Side-chain changes in a minibinder against a TetR/AcrR family protein

The target is a TetR/AcrR family transcriptional regulator C-terminal domain-containing protein from an unclassified Streptosporangium, and its sequence here may cover just one domain: MERDLLELAHRFVAALMRPELLALRRLVIAEAERFPALGTAWYQQGFERVLAGLAGCFDRLARRGSLTVDDPALTVDDPALTANQFVGLLLWIPINRVMFCGGSYPADELSRIADGATHMFLATYRPAASTGTAATRSVLTPDGDH

The starting design is a minibinder of 67 residues: SDKLYEEILILLVFVYFAAIFGGPEAAEKGLELLEELIEEMKDSDDGDIDEVFEELAEIFDKLLEES

The two are predicted to dock like this:
């Protein structure tokens, strides 16, 4: 599970930091005030679709007991919020740096960001086999939606 | 016109993300549709259309290279 999430994070960051996608993002941002439907299309077709897919992945892992939540303030009941938070950890720094400063973001630094985001996520949502709280949580938490 | 330019940009966004989820064949089909739409627009707004088309072609060429 950790290796699969690491691989997902690395692929996700690499895909979203592609120069052609960054160029499209700049174009959409530049034109979205003039054409509000364009901004809506970017958000719905890209952002929401990616988040929904990731949220579905997290929901599936939680239903199988592969992820646990020890803190009631951090909930698997809201997989969409969880997915948003994970994407935020991955992209906040490299997106802002490239959008305001130009150029490309170094691949080794993107890898470090992906590693850090994955490790922060797993510190919160530990695999069930690694904590006794996970066993208690699984008994009290009903199977969620897929 | 501005309306047709907006439609091209919206289609670009839709096709780009469809290509990401669908792969190289979806990207090629998307480029074909955009070329047809741009060709329909050439009589209405020559300067803006040419720039959009060049950016579209570059974006889809890179997507096809990485698949």
């Amino acid at each position: 599970m950790e290796r699969d999430l690491l691989e997902l994070a690395h692929r996700f960051v690499a895909a979203l930091m592609r120069p052609e996608l960054l160029a499209l993002r700049r174009l959409v941002i530049a034109e979205a005030e003039r054409f509000p439907a364009l901004g809506t299309a970017w958000y719905q077709q890209g952002f929401e679709r990616v988040l929904a897919g990731l949220a579905g992945c997290f929901d599936r892992l939680a239903r199988r007991g592969s992820l646990t939540v020890d803190d009631p303030a951090l909930t698997v009941d809201d997989p969409a919020l969880t997915a948003n938070q994970f994407v935020g950890l991955l992209l906040w720094i490299p997106i802002n740096r490239v959008m305001f400063c130009g150029g490309s973001y170094p691949a080794d630094e993107l890898s470090r960001i992906a590693d850090g985001a994955t490790h922060m996520f797993l510190a919160t949502y530990r695999p069930a086999a690694s904590t006794g709280t996970a066993a208690t949580r699984s008994v009290l938490t009903p199977d969620g939606d897929h | 016109s501005d309306k047709l330019y907006e439609e091209i940009l919206i289609l670009l966004v839709f096709v780009y993300f469809a290509a990401i989820f669908g792969g190289p064949e979806a990207a090629e089909k998307g480029l074909e549709l955009l070329e047809e739409l741009i060709e329909e627009m050439k009589d209405s707004d020559d300067g803006d259309i040419d720039e959009v088309f060049e950016e579209l072609a570059e974006i889809f060429d890179k997507l096809l290279e990485e698949s």

The site on the target is mostly helical. L21, L24, L27, F35, L38 and W42 give it a hydrophobic surface, accompanied by the acidic E20 and E31 and the basic R18, R34 and R49. All structures and binding outcomes here are a model's predictions, not measurements. Each candidate is made from the running best, initially the starting design, and compared with it.

What do Y5->E, E6->D and F14->H, all in the binder's first helix, do together? The candidate ranks lower and is set aside. Two large aromatic side chains give way to more polar ones, which may remove useful packing surface. Neither design is placed reliably on the target, however, so contacts cannot explain the result.

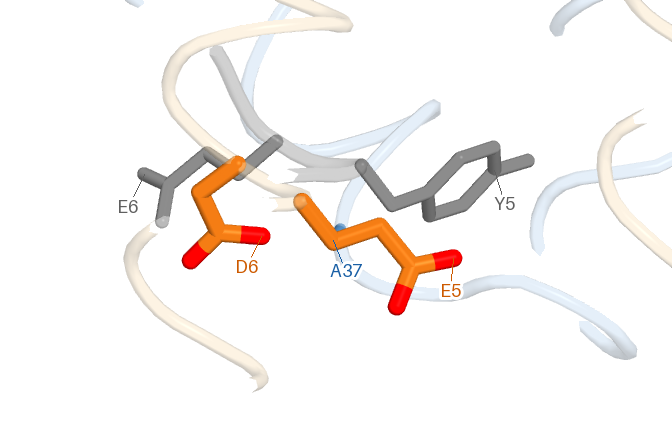
Binder Y5->E and E6->D near target A37, with the old binder laid onto the new pose; old side chains are gray, new ones orange and target residues blue. The close-ups each come from a single predicted structure, whose polar contacts are dashed; some don't hold up in repeat predictions, and the text doesn't count them.

How does E6->D fare alongside L63->M in the binder's third helix? Predicted affinity falls, and the starting design stays. One substitution shortens an acid, and the other trades a branched hydrophobic side chain for a flexible one. With the binding arrangement still uncertain, the cause is unclear.

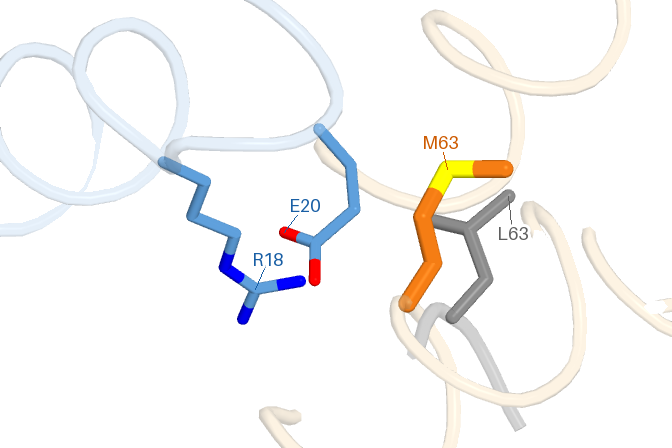
Binder L63->M with target R18 and E20.

What happens with G23->E, in the loop after the binder's first helix? This candidate is predicted to bind more tightly and becomes the running best. The model now places the binder with confidence, and the new glutamate forms a salt bridge with target R49. Glycine has no side chain to offer there, so the charge pair plausibly helps fix the binder's position.

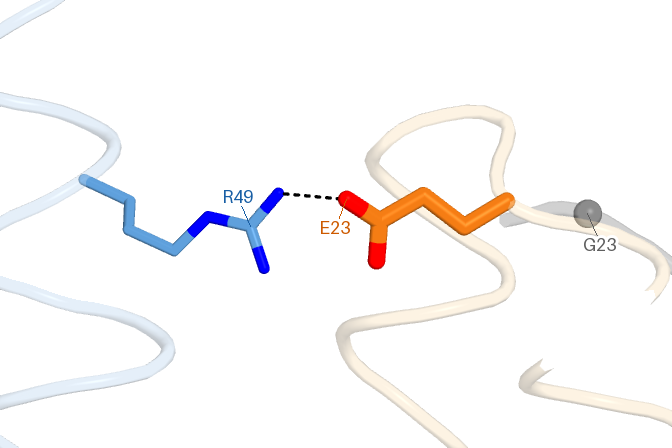
Binder G23->E with target R49, the old binder laid onto the new pose.

What follows from F17->T and F21->Y in the first helix? The predicted effect is negative. In the running best, binder F17 lies against target L21, W42, Q45 and G46, while binder F21 meets target R49 and V50. The candidate has no dependable placement. Threonine probably fills too little of a ring's space, and tyrosine's hydroxyl may lack a partner, but the effects cannot be separated.

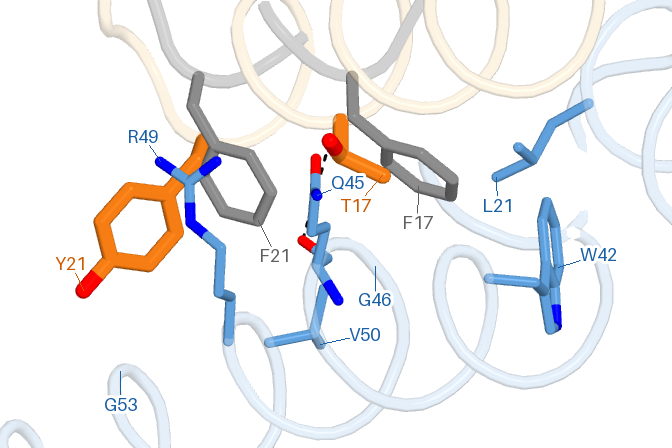
Binder F17->T and F21->Y with target L21, W42, Q45, G46, R49 and V50.

And if F17->T is paired with D2->Y, near the start of the same helix? The candidate is inferior by the score. Binder D2 had formed a salt bridge with target R34 and touched target F35, and the new contacts are uncertain. Both candidates carrying T17 rank lower, which suggests that the phenylalanine matters, although neither changes it alone.

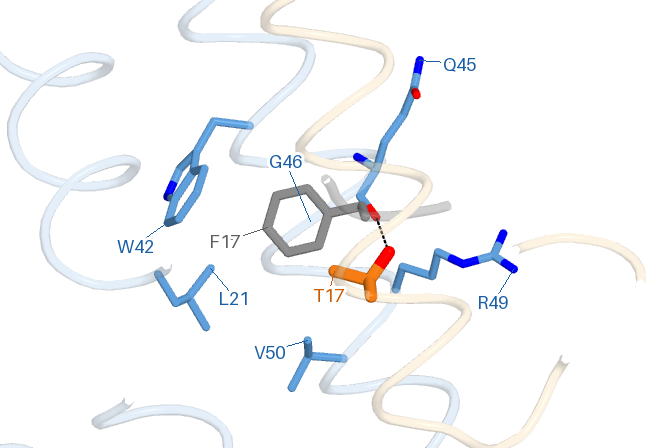
Binder F17->T among target L21, W42, Q45 and G46.

How do K62->M and E66->N in the third helix compare? Predicted affinity rises, and both are carried forward. Binder M62 rests against target E20, as the lysine did. Binder E66 had a salt bridge with target R18 but also sat near the like charge of target E20, whereas N66 only grazes R18. Relief of that repulsion may outweigh the lost bridge, or methionine may pack better.

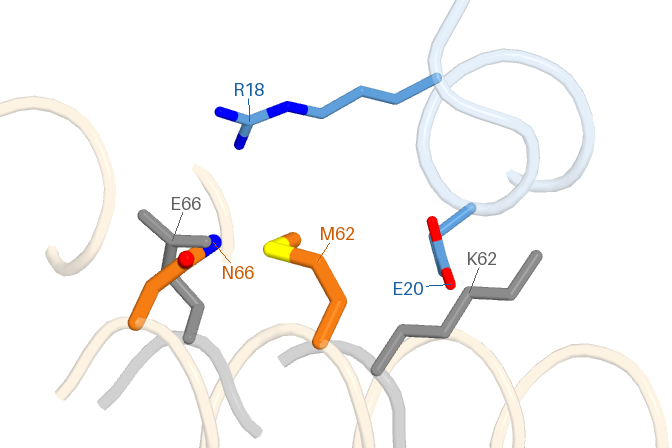
Binder E66->N and K62->M with target R18 and E20, the old binder laid onto the new pose.

What comes of restoring two starting residues with E23->G and M62->K? The candidate is predicted to bind far more weakly. Binder E23 had paired with target R49, and binder M62 had lain against target E20, but now the model cannot settle on an arrangement. Losing the loop salt bridge probably contributes, given the earlier gain from G23->E alone.

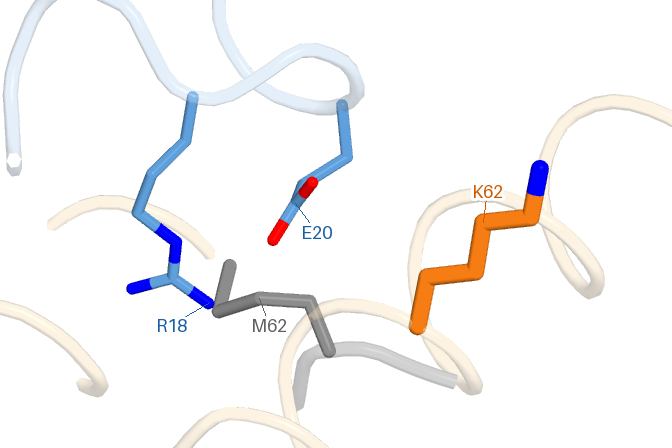
Binder M62->K beside target R18 and E20.

Where do E6->D and Y16->D leave the design? It ranks far lower. These first-helix residues had touched hydrophobic parts of the target, binder E6 at F35 and binder Y16 at L21 and L24. No trustworthy placement remains. Aspartate is short and costly to take out of water, so it probably suits the target's leucines poorly.

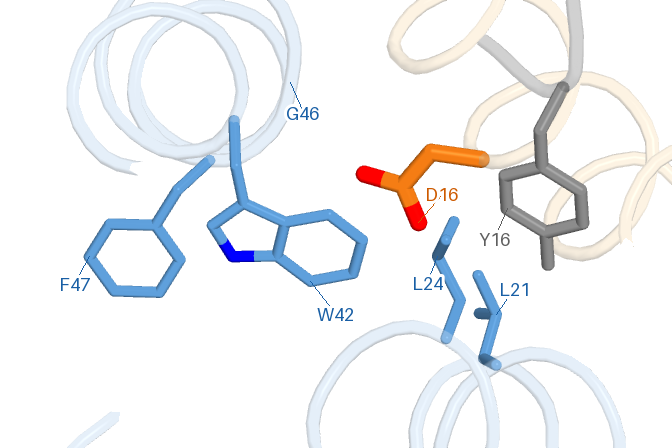
Binder Y16->D with target L21, L24 and W42.

What is the effect of L9->M and F21->S, both in the first helix? Predicted affinity falls sharply. Binder L9 had nestled among target L27, E31, F35 and L38, and binder F21 had covered target R49 and V50. The candidate's position is unresolved. Serine offers little of the ring's surface, and methionine may fit less snugly than leucine, so packing could suffer in both places.

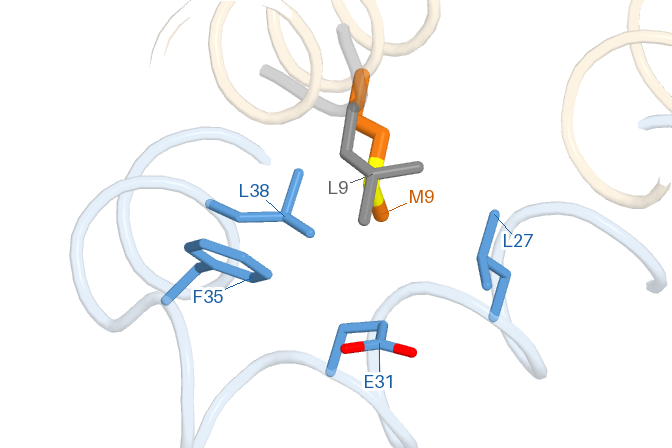
Binder L9->M among target L27, E31, F35 and L38.

How does the design respond to D2->S in the first helix and E55->R in the third? It is superior by the score and becomes the running best. Binder S2 keeps the contact with target F35 but gives up the salt bridge to target R34, which pairs with binder D46 instead. Where binder E55 only brushed target L27, R55 lies against both L24 and L27, perhaps through its long hydrocarbon stem. Binder E51 gains contact with target L27, and binder E58 with target E20, while binder Y5 leaves target E31 and binder I59 leaves target L24. Neither substitution can take sole credit.

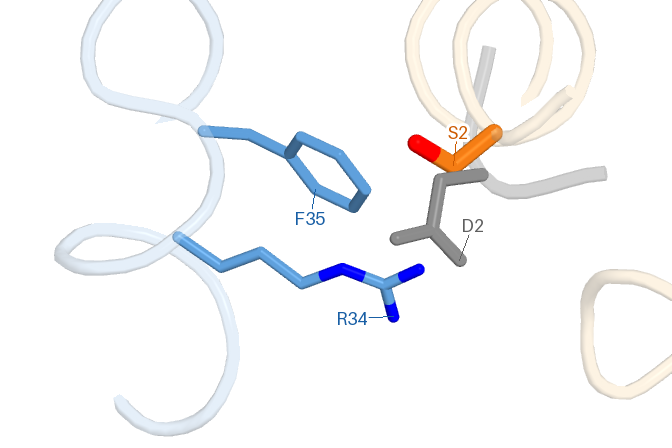
Binder D2->S with target R34 and F35.

What about E23->A in the loop with R55->A in the third helix? The candidate is predicted to bind more weakly. Neither alanine keeps a steady hold on the target, so the salt bridge to target R49 and the arginine's packing against target L24 and L27 disappear. Binder D46 and E51 also lose their new contacts, although binder Y5 regains target E31. Alanine seems too short at one or both positions.

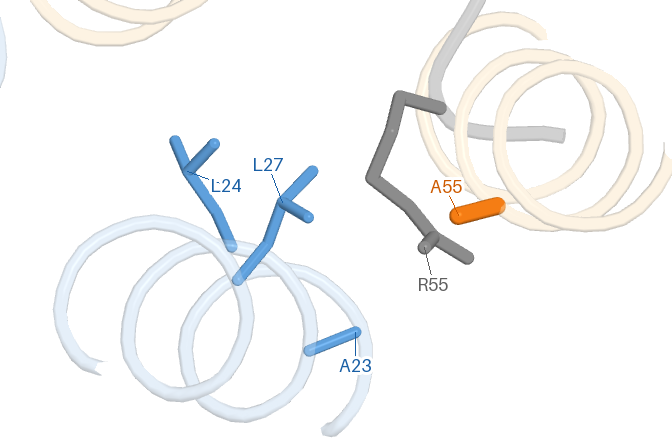
Binder R55->A with target A23, L24 and L27.

What results from Y16->A in the first helix with I49->Y and N66->A in the third? The predicted effect is positive, and all three are kept. Binder Y16 had pressed against target E20, L21 and L24, whereas A16 just skims the leucines. Binder position 49 has no lasting target contact before or after, and binder A66 adds only a faint touch on target E20. Elsewhere, binder L12 reaches target L24 and binder Y5 recovers its hydrogen bond to target E31, while binder D46, E51 and E58 lose contacts. Less bulk at position 16 may let the first helix settle better.

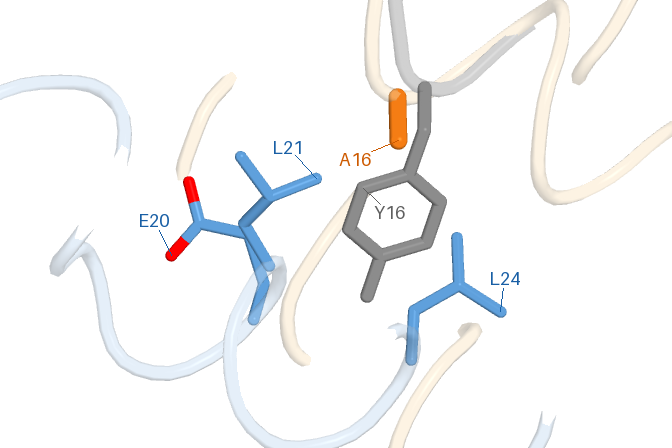
Binder Y16->A with target E20, L21 and L24.

How do Y5->S and V13->Y in the first helix turn out? The candidate is far inferior by the score. Binder Y5 had hydrogen-bonded to target E31 and leaned on target F35, and binder V13 had sat among target L24, A41, W42 and Q45. The new complex is uncertain. Tyrosine may be too large for the valine's space, and serine too short to replace Y5.

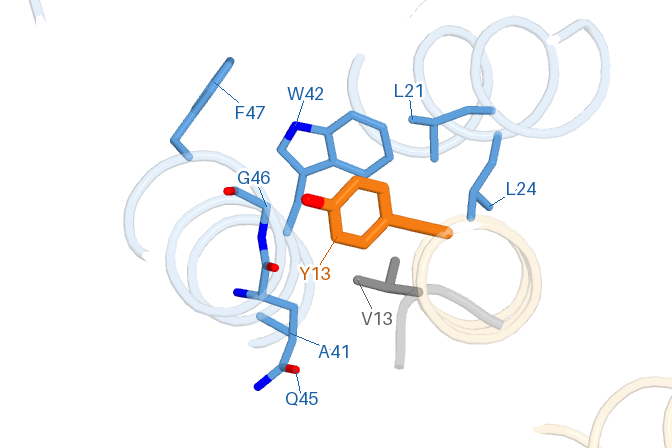
Binder V13->Y with target L24, A41, W42 and Q45, the variant laid onto the earlier design's pose.

What if the first helix gains positive charge through E6->K and A16->R? Predicted affinity drops steeply, and the binder is no longer placed reliably. Binder E6 had contacted target F35, and binder A16 had lightly met target L21 and L24. Since both tyrosine and alanine allow a well-defined complex at position 16, while the aspartate and arginine candidates do not, charge beside those leucines is a plausible problem. Both of those candidates also alter binder E6, however.

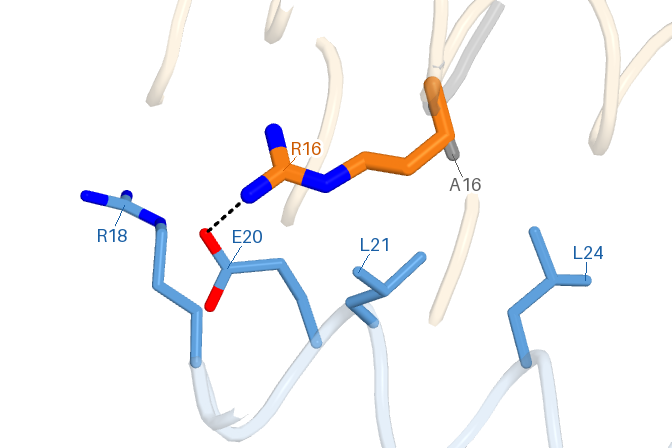
Binder A16->R with target R18, E20, L21 and L24.

What does I20->L, late in the first helix, do alone? The ranking is about the same, so the running best keeps isoleucine. Leucine preserves the contact with target L21 and adds target A15, while binder S2 slips away from target F35. This position appears to tolerate different hydrophobic shapes.

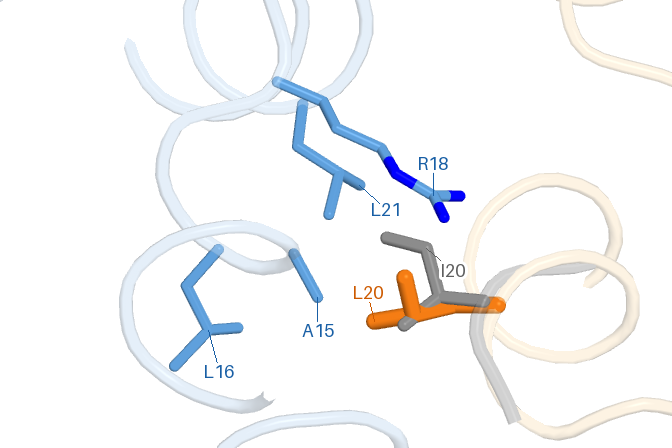
Binder I20->L with target A15, L16, R18 and L21.

How does F21->L in the first helix fare with M62->E in the third? The candidate ranks lower. The new leucine still meets target R49 and V50. Binder M62 had lain against target P19 and E20, but the glutamate keeps only E20, bringing like charges together. Binder L9 and V13 also lose some packing, though binder I10 gains target A41. Repulsion is a likely cost, and the smaller side chain at binder position 21 may add to it.

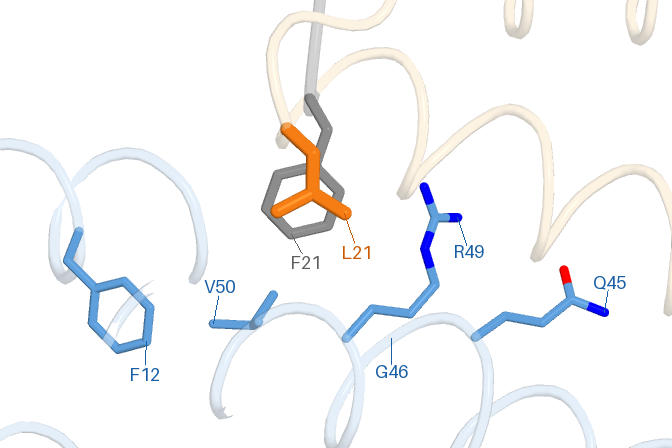
Binder F21->L with target F12, R49 and V50.

What do F53->A and E65->A in the third helix bring? The candidate is predicted to bind more tightly and becomes the running best. Neither position touches the target consistently before or after, so the contacts do not explain the gain. An indirect effect on the binder's own helices is possible.

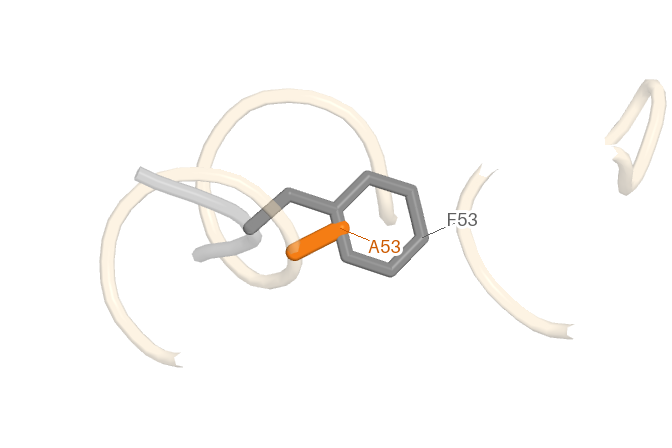
Binder F53->A, with no target residue close enough to be drawn.

What happens with F14->L and I20->V in the first helix? Predicted affinity is essentially unchanged, and neither is kept. Binder L14 meets target Q45 as the phenylalanine did. Binder V20 retains target L21 and exchanges target A15 for R18, while binder S2 loses target F35. Somewhat smaller hydrophobic side chains seem adequate at both positions.

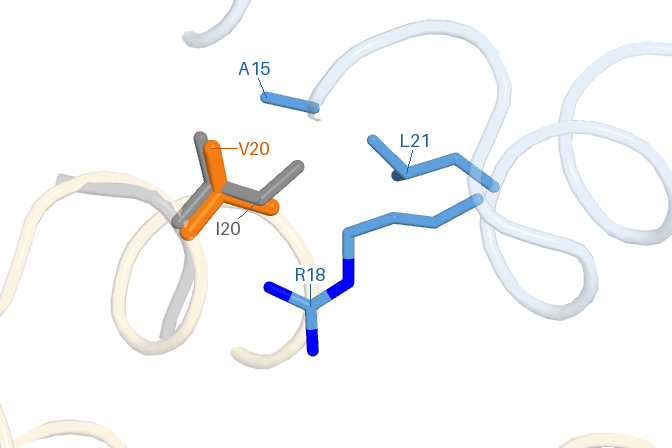
Binder I20->V with target A15, R18 and L21.

The overall best design carries D2->S, Y16->A, G23->E, I49->Y, F53->A, E55->R, K62->M, E65->A and E66->A. It ranks far higher than the start and has a confidently predicted interface. Its sequence is: SSKLYEEILILLVFVAFAAIFGEPEAAEKGLELLEELIEEMKDSDDGDYDEVAERLAEIFDMLLAAS

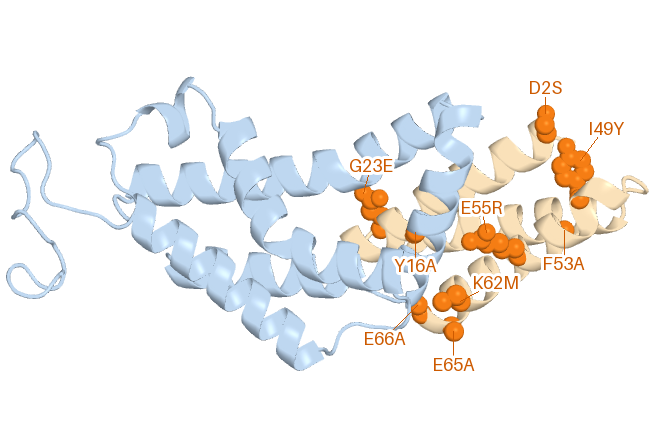
The whole final complex, with the target pale blue, the binder pale orange and side chains that differ from the start as orange spheres.

Against this target, the predictions favor a first helix with a largely hydrophobic face. Binder L9 and I10 cover the region around target L38, binder L12 meets target L24, and a compact V13 and aromatic F17 lie against target W42 and Q45. Toward one end, binder Y5 hydrogen-bonds to target E31. At the other, binder F21 covers target R49 and V50, and a glutamate at binder position 23 pairs with that arginine, the only gain traced to a single substitution. Binder positions 14 and 20 accept the other hydrophobic residues tried.

With less certainty, because the substitutions came in groups, the predictions favor a small, uncharged residue at binder position 16, arginine at 55, and neutral residues at 62 and 66 near target E20. They disfavor charge beside target L21 and L24, an acid facing target E20, a bulky ring at binder position 13, and small polar replacements for binder Y5, F17 or F21.